The target is a TlpA disulfide reductase family protein from Vibrio, and the sequence used may cover just one domain of it. Its binding site is made mostly of loops, with some helix and strand, and mixes acidic, polar and hydrophobic side chains.

Target sequence: MWHKRRYVIALLAMLALFGCKDQKAQIGQPSPDIAAMNAAQQTVSLESYQGKKIVLEFWSSTCGACIAMMKKWQDVYARRSDEVAVIAINIDDYEVDLNEYATKYGFSFPMVKDQLGITKERFSIGVTPTTYLINRDGKLVDMHIGYSASMDLDKVISQL

The binder is a 122-residue nanobody (VHH) that starts as: QVQLQESGGGLVQPGGSLRLSCAASGFTFSTSAMSWVRQAPGEGREWVSNISPDTGDTRYARSVKGRFTIARDNVKNTLYLLMDSLKSDDTAVYYCARSYISSSSGIFGVHWGQGTQVTVSS

Folding the sequences together gives this model.
Amino acid sequence: MWHKRRYVIALLAMLALFGCKDQKAQIGQPSPDIAAMNAAQQTVSLESYQGKKIVLEFWSSTCGACIAMMKKWQDVYARRSDEVAVIAINIDDYEVDLNEYATKYGFSFPMVKDQLGITKERFSIGVTPTTYLINRDGKLVDMHIGYSASMDLDKVISQL
Amino acid sequence: QVQLQESGGGLVQPGGSLRLSCAASGFTFSTSAMSWVRQAPGEGREWVSNISPDTGDTRYARSVKGRFTIARDNVKNTLYLLMDSLKSDDTAVYYCARSYISSSSGIFGVHWGQGTQVTVSS
């Protein structure tokens, strides 16, 4: 009777973990997946970046602060891409030429479009830029709204 | 007028199978990217699968990969989702979705079907 309780508790905990994947983004919880496409209309998911620290950068085409933030992320990504993935998620309700933006500003990280509007809804995006920080275990650790010139992104990633 | 009409939902026991269909009209189906999206009660929408127009390339959410198959029939203007090895976590309303860009304004939009209920329970 004693050993059966332990197996039942373990099984229930496992089921509870599987039930959390579709919820809205909450700090301290596993991240919901993204539902976004690259310029080749291929879906990009967080599964491709398992085991890496992940930065989700939500941006819009009319947002100068977004470009400034992505330039700072590009500097980190260029030096630390074996450790961190950066995914820049466009949330415009307009067509955006993602490859043109990447070429113009020298961005080498994945750029994707939230074409179904699901990703911005799950992450409750009301302002751009917005940054979500995900650790190697897939847990949402922190989020930042807006641009900060003084934010030390290398320190942020090291502590992630 | 764009129409997306899902069918094939129902009640099924765990481990069972279902095939969903989405009949499409009012747009050029063969050149449209099509998706399946689901929503469980009290939860946000979850992307399930996508099929590209040109190459027919398929992508799947991790939660369904290996169990679900998306397919399209460009002659019948029908999108399919074949669901095998169903689990209680698959219980949701399943929506067919078409992404489009307005040619006159460049505004990006989505056409949604009405949804079909899938319930997995013993």

Residues are numbered sequentially along each chain, not by an antibody scheme. All structures and binding outcomes here come from computation, and none has been measured. Each step mutates the current lead, the best design so far.

Q: Binder A33 in CDR1 grazes target Q41, and binder I101 in CDR3 rests against target E95. How do A33->V and I101->L fare together?

A: Predicted affinity decreases, so the starting design remains the current lead. The variant has no reliable modelled pose, and the loss cannot be assigned to either the added bulk at 33 or the shifted branching at 101.

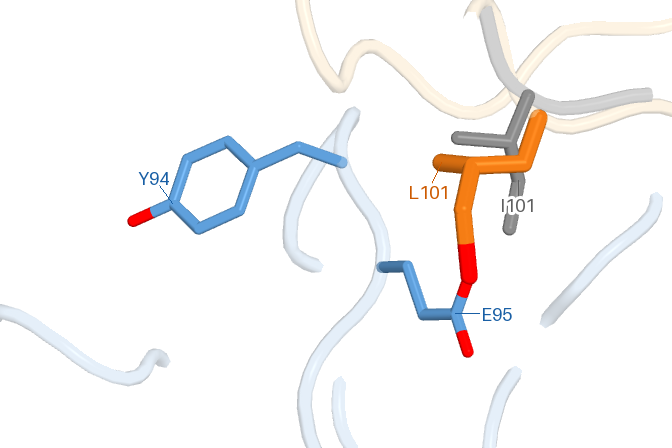
I101->L is shown with target Y94 and E95, with the old side chain gray, the new one orange and target residues blue. Throughout, dashed lines are the polar contacts of just the one model drawn; the text follows the consensus of the predictions, so the two can differ.

Q: What happens when A33->L, beside target Q41, is paired with R59->N in CDR2, where the arginine lies against target T43?

A: The pair underperforms in silico and is dropped. No dependable complex emerges. Leucine may crowd Q41, or the shorter asparagine may fall short of T43.

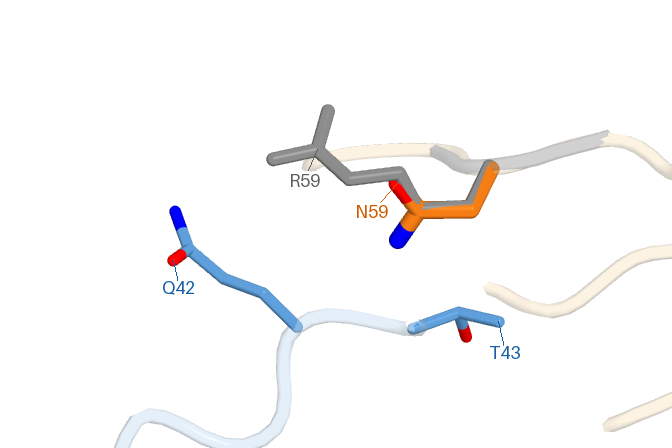
R59->N is overlaid on the earlier pose, near target Q42 and T43.

Q: In CDR3, A97 brushes target L116, while F108 contacts target D93, Y94, K113 and Q115 and shares a backbone hydrogen bond with D93. What follows from A97->I with F108->I?

A: The combination is predicted to be damaging, and the current lead stands. Its binding geometry is uncertain. Isoleucine branches close to the backbone and might distort the loop at either position.

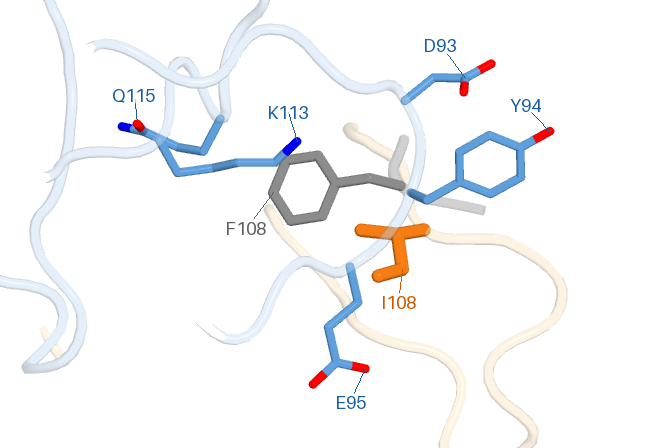
F108->I is placed on the earlier pose among target D93, Y94, E95, K113 and Q115.

Q: Binder S35 in CDR1 makes only glancing contact with target L116. What does S35->L do alone?

A: It lowers predicted affinity and is not kept. With no trustworthy pose, the reason is an inference: leucine may be too large here, and it lacks serine's hydrogen-bonding hydroxyl.

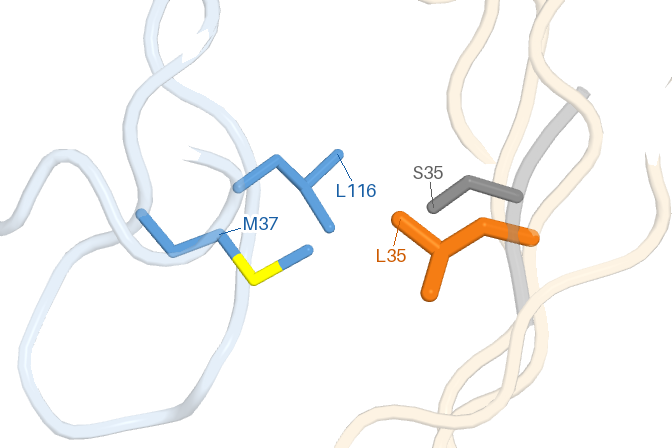
S35->L appears with target M37 and L116.

Q: Binder I101 leans on target E95, whereas S105, also in CDR3, has no lasting target contact. How does I101->L perform with S105->G?

A: This variant underperforms the current lead in silico and is set aside. It cannot be placed reliably on the target. Suspicion falls on I101->L, which also appears in the first step, but glycine could loosen the loop independently.

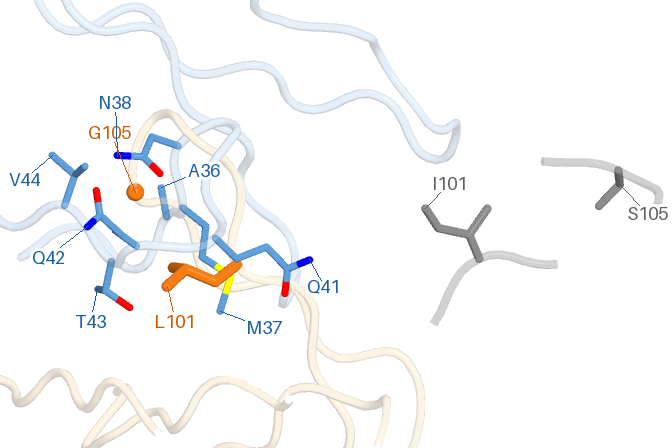
The I101->L and S105->G variant is laid onto the earlier pose, with target residues including M37, Q41 and T43.

Q: In CDR3, S99 skims target Q115 and L116, and V110 sits against L116. What is the effect of S99->R plus V110->L?

A: Predicted affinity falls, and neither mutation is retained. The new contacts are unresolved. Both side chains grow, so crowding around target L116 is plausible.

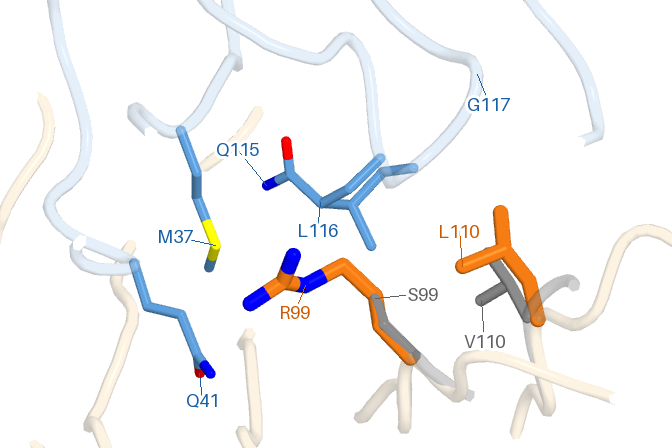
S99->R and V110->L are superimposed on the earlier pose near target M37, Q41, Q115, L116 and G117.

Q: Binder G106 in CDR3 bonds backbone to backbone with target E95, and F108 nestles among target D93, Y94, K113 and Q115. What comes of G106->Y with F108->K?

A: The pair is predicted to be tolerated, ranking about level with the current lead, which stays. Y106 has no steady partner, K108 only grazes target Y94, and both positions lose their backbone bonds to the target. Elsewhere, binder A33 gains a backbone hydrogen bond to target Q41 and binder S99 settles against target Q115, though binder R38 nears the like-charged target K21. The gains may offset the losses, suggesting that F108 is not indispensable.

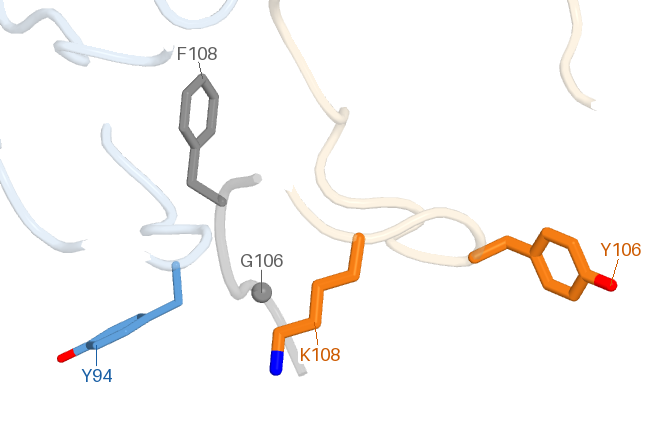
F108->K and G106->Y are shown with target Y94, with the old binder laid onto the new pose.

Q: Binder P53 in CDR2 lightly touches target Q41. How does P53->I compare?

A: The mutation is predicted to be damaging and is discarded. No credible pose is available to explain why, but proline restricts the backbone and may help shape CDR2.

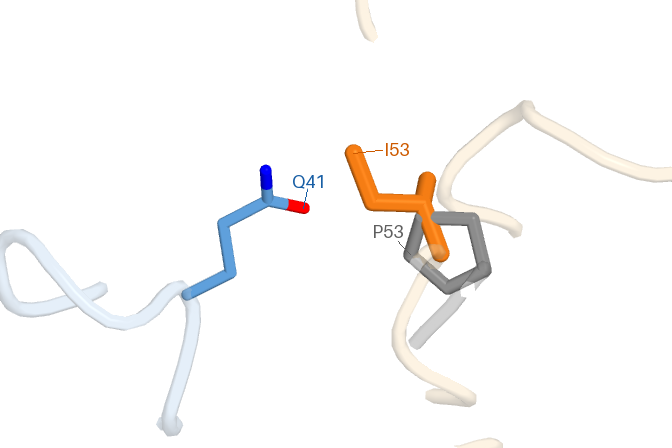
P53->I is overlaid on the earlier pose beside target Q41.

Q: Binder S35 just reaches target L116, and binder F108 meets target D93, Y94, K113 and Q115. What results from S35->G with F108->L?

A: In silico the variant underperforms, leaving the current lead unchanged. Its placement is uncertain. Glycine removes a side chain and leucine replaces a flat ring, and either could be responsible.

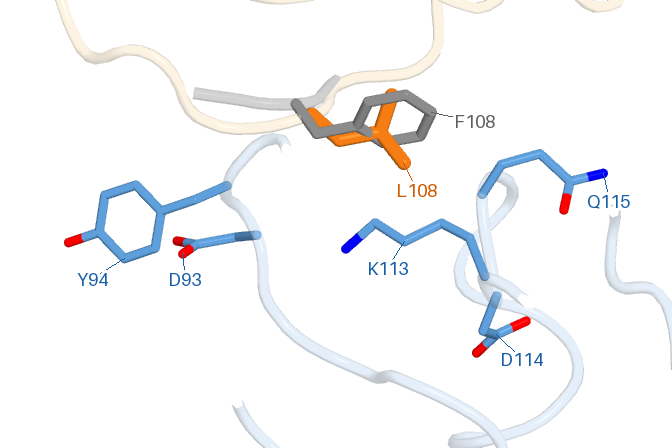
F108->L is set on the earlier pose with target D93, Y94, K113, D114 and Q115.

Q: Binder I107 in CDR3 makes faint contact with target D93 and Y94. What does I107->R bring?

A: Predicted affinity increases greatly, and this variant becomes the current lead. R107 forms a salt bridge with target D93. In the framework, W47 now meets target D33, R62 makes a backbone hydrogen bond to that residue, and K65 reaches target E47. A long, positive side chain probably suits the acidic loop better than a purely hydrophobic one, and may help seat the whole binder.

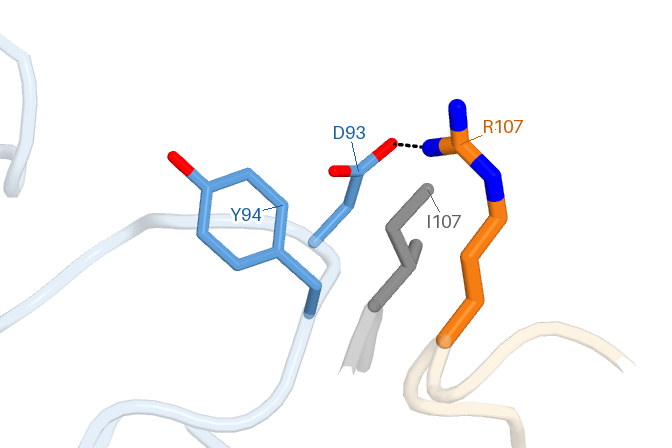
I107->R is shown with target D93 and Y94.

Q: Binder T55 in CDR2 has no steady target partner, while F108 still lies against target D93, Y94, K113 and Q115. How do T55->S and F108->M fare?

A: Predicted affinity is essentially unchanged, so the current lead is kept. S55 also lacks a steady contact. M108 preserves the backbone bond to D93 and packing with D93 and Q115, but not with Y94 or K113. Binder A33 gains packing and a backbone hydrogen bond with target Q41, and binder D57 meets target Q42, which may compensate.

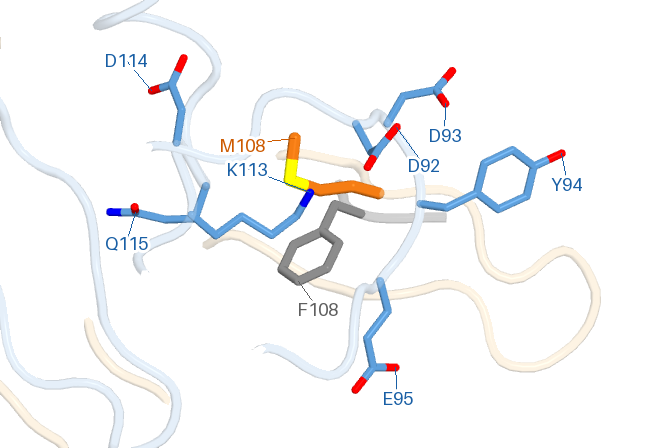
F108->M appears among target D92, D93, Y94, E95, K113, D114 and Q115.

Q: Binder V110 in CDR3 presses against target L116. What happens with V110->S?

A: Predicted affinity decreases sharply, and valine stays. S110 hydrogen-bonds to the backbone of target Q115, and binder W112 picks up contact with L116. However, binder W47 and R62 lose their contacts with target D33, and binder R107 loses its salt bridge. Valine's hydrophobic fit seems to position the wider interface in a way the new hydrogen bond cannot.

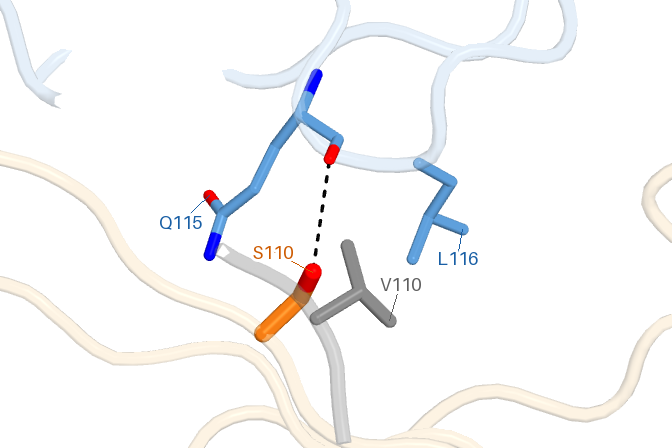
V110->S is shown near target Q115 and L116, with the old binder laid onto the new pose.

Q: Binder R59 rests on target T43, and binder R107 pairs with the charge of target D93. What is the result of R59->Y with R107->Y?

A: The pair is predicted to be strongly advantageous and becomes the current lead. Y59 lies against T43, and Y107 against D93 without a salt bridge. In CDR1, T31 and A33 gain backbone hydrogen bonds to target Q41, and S35 bonds to target Q115, while binder S99 loses its packing there. Tyrosine's broad ring and polar tip may seat the binder more closely, although neither mutation can be credited alone. Position 107 evidently does not require a positive charge.

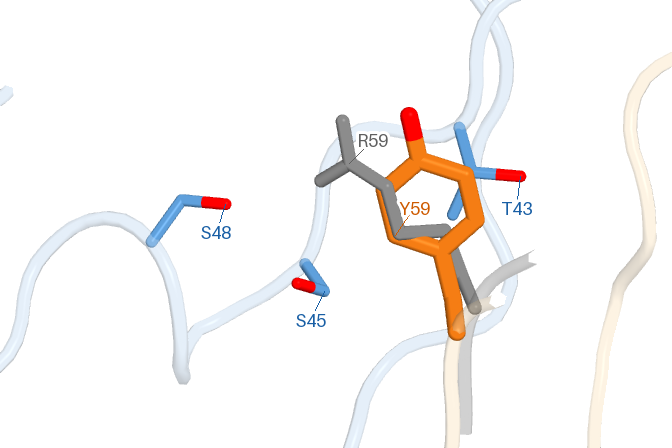
R59->Y is drawn with target T43, S45 and S48.

Q: Binder Y59 contacts target T43, and binder S105 has no persistent target contact. What do Y59->E and S105->Y do together?

A: They underperform in silico by a wide margin and are not carried forward. No reliable pose results. Glutamate may sacrifice the ring's packing and add unwelcome charge near an acidic surface, but bulk at 105 could also be the cause.

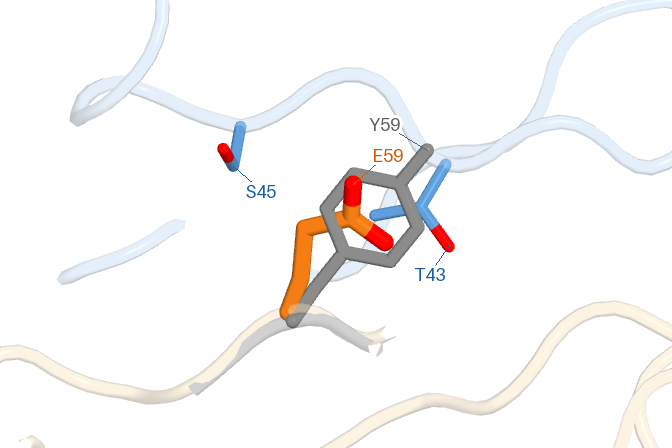
Y59->E is overlaid on the earlier pose near target T43 and S45.

Q: Binder I101 in CDR3 lies along target E95. How does I101->K fare?

A: Predicted affinity decreases, so isoleucine is retained. K101 keeps the packing and adds a salt bridge with E95, and binder S99 regains contact with target Q115. Yet hydrogen bonds disappear between binder T31 and target Q41, and from binder S35 and N50 to target Q115. The new charge pair may shift the binder at the expense of this network.

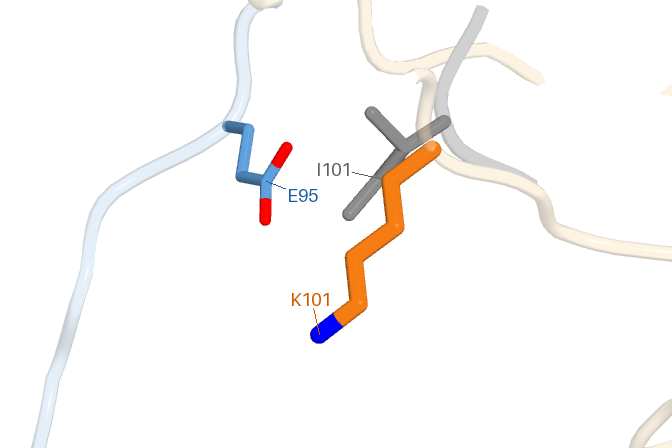
I101->K is shown with target E95.

The best design overall carries R59->Y and I107->Y relative to the start, which it far outperforms in silico, and its interface is modelled with confidence. Its sequence is: QVQLQESGGGLVQPGGSLRLSCAASGFTFSTSAMSWVRQAPGEGREWVSNISPDTGDTYYARSVKGRFTIARDNVKNTLYLLMDSLKSDDTAVYYCARSYISSSSGYFGVHWGQGTQVTVSS

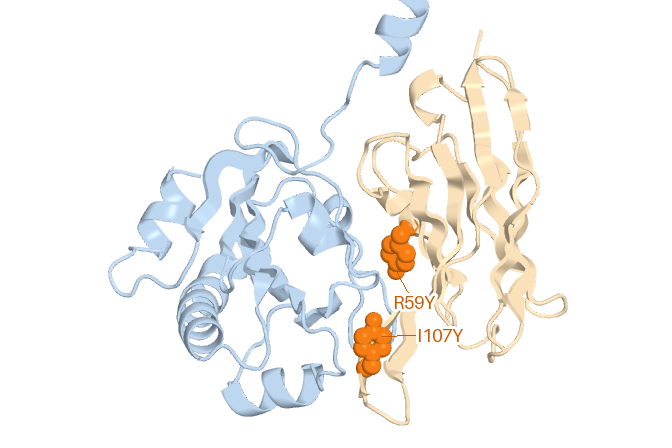
The whole final complex shows the target in pale blue and the binder in pale orange, with side chains that differ from the start as orange spheres.

The predictions favor a binder that covers target L116 and I118 with hydrophobic side chains, here V37, V110 and W112, with valine at 110 the best supported. They also favor tyrosines at binder 59 and 107 together, against target T43 and D93, and arginine over isoleucine at 107. Along the target's D93 to E95 loop, binder I101 supplies packing, while G106 and F108 supply backbone bonds. Position 108 has some latitude: pairs containing methionine or lysine hold level, whereas those containing isoleucine or leucine fall behind.

The favored design also keeps P53, a small A33 and a small, polar S35. Binder T31 and A33 hydrogen-bond to target Q41, and binder S35 and N50 to target Q115, while framework R45 and K65 form salt bridges with target E121 and E47. The clearest things to avoid in the binder are serine at 110, leucine at 35, isoleucine at 53 and lysine at 101. In these models, a new hydrogen bond or salt bridge is a poor trade when it costs contacts across the rest of the interface.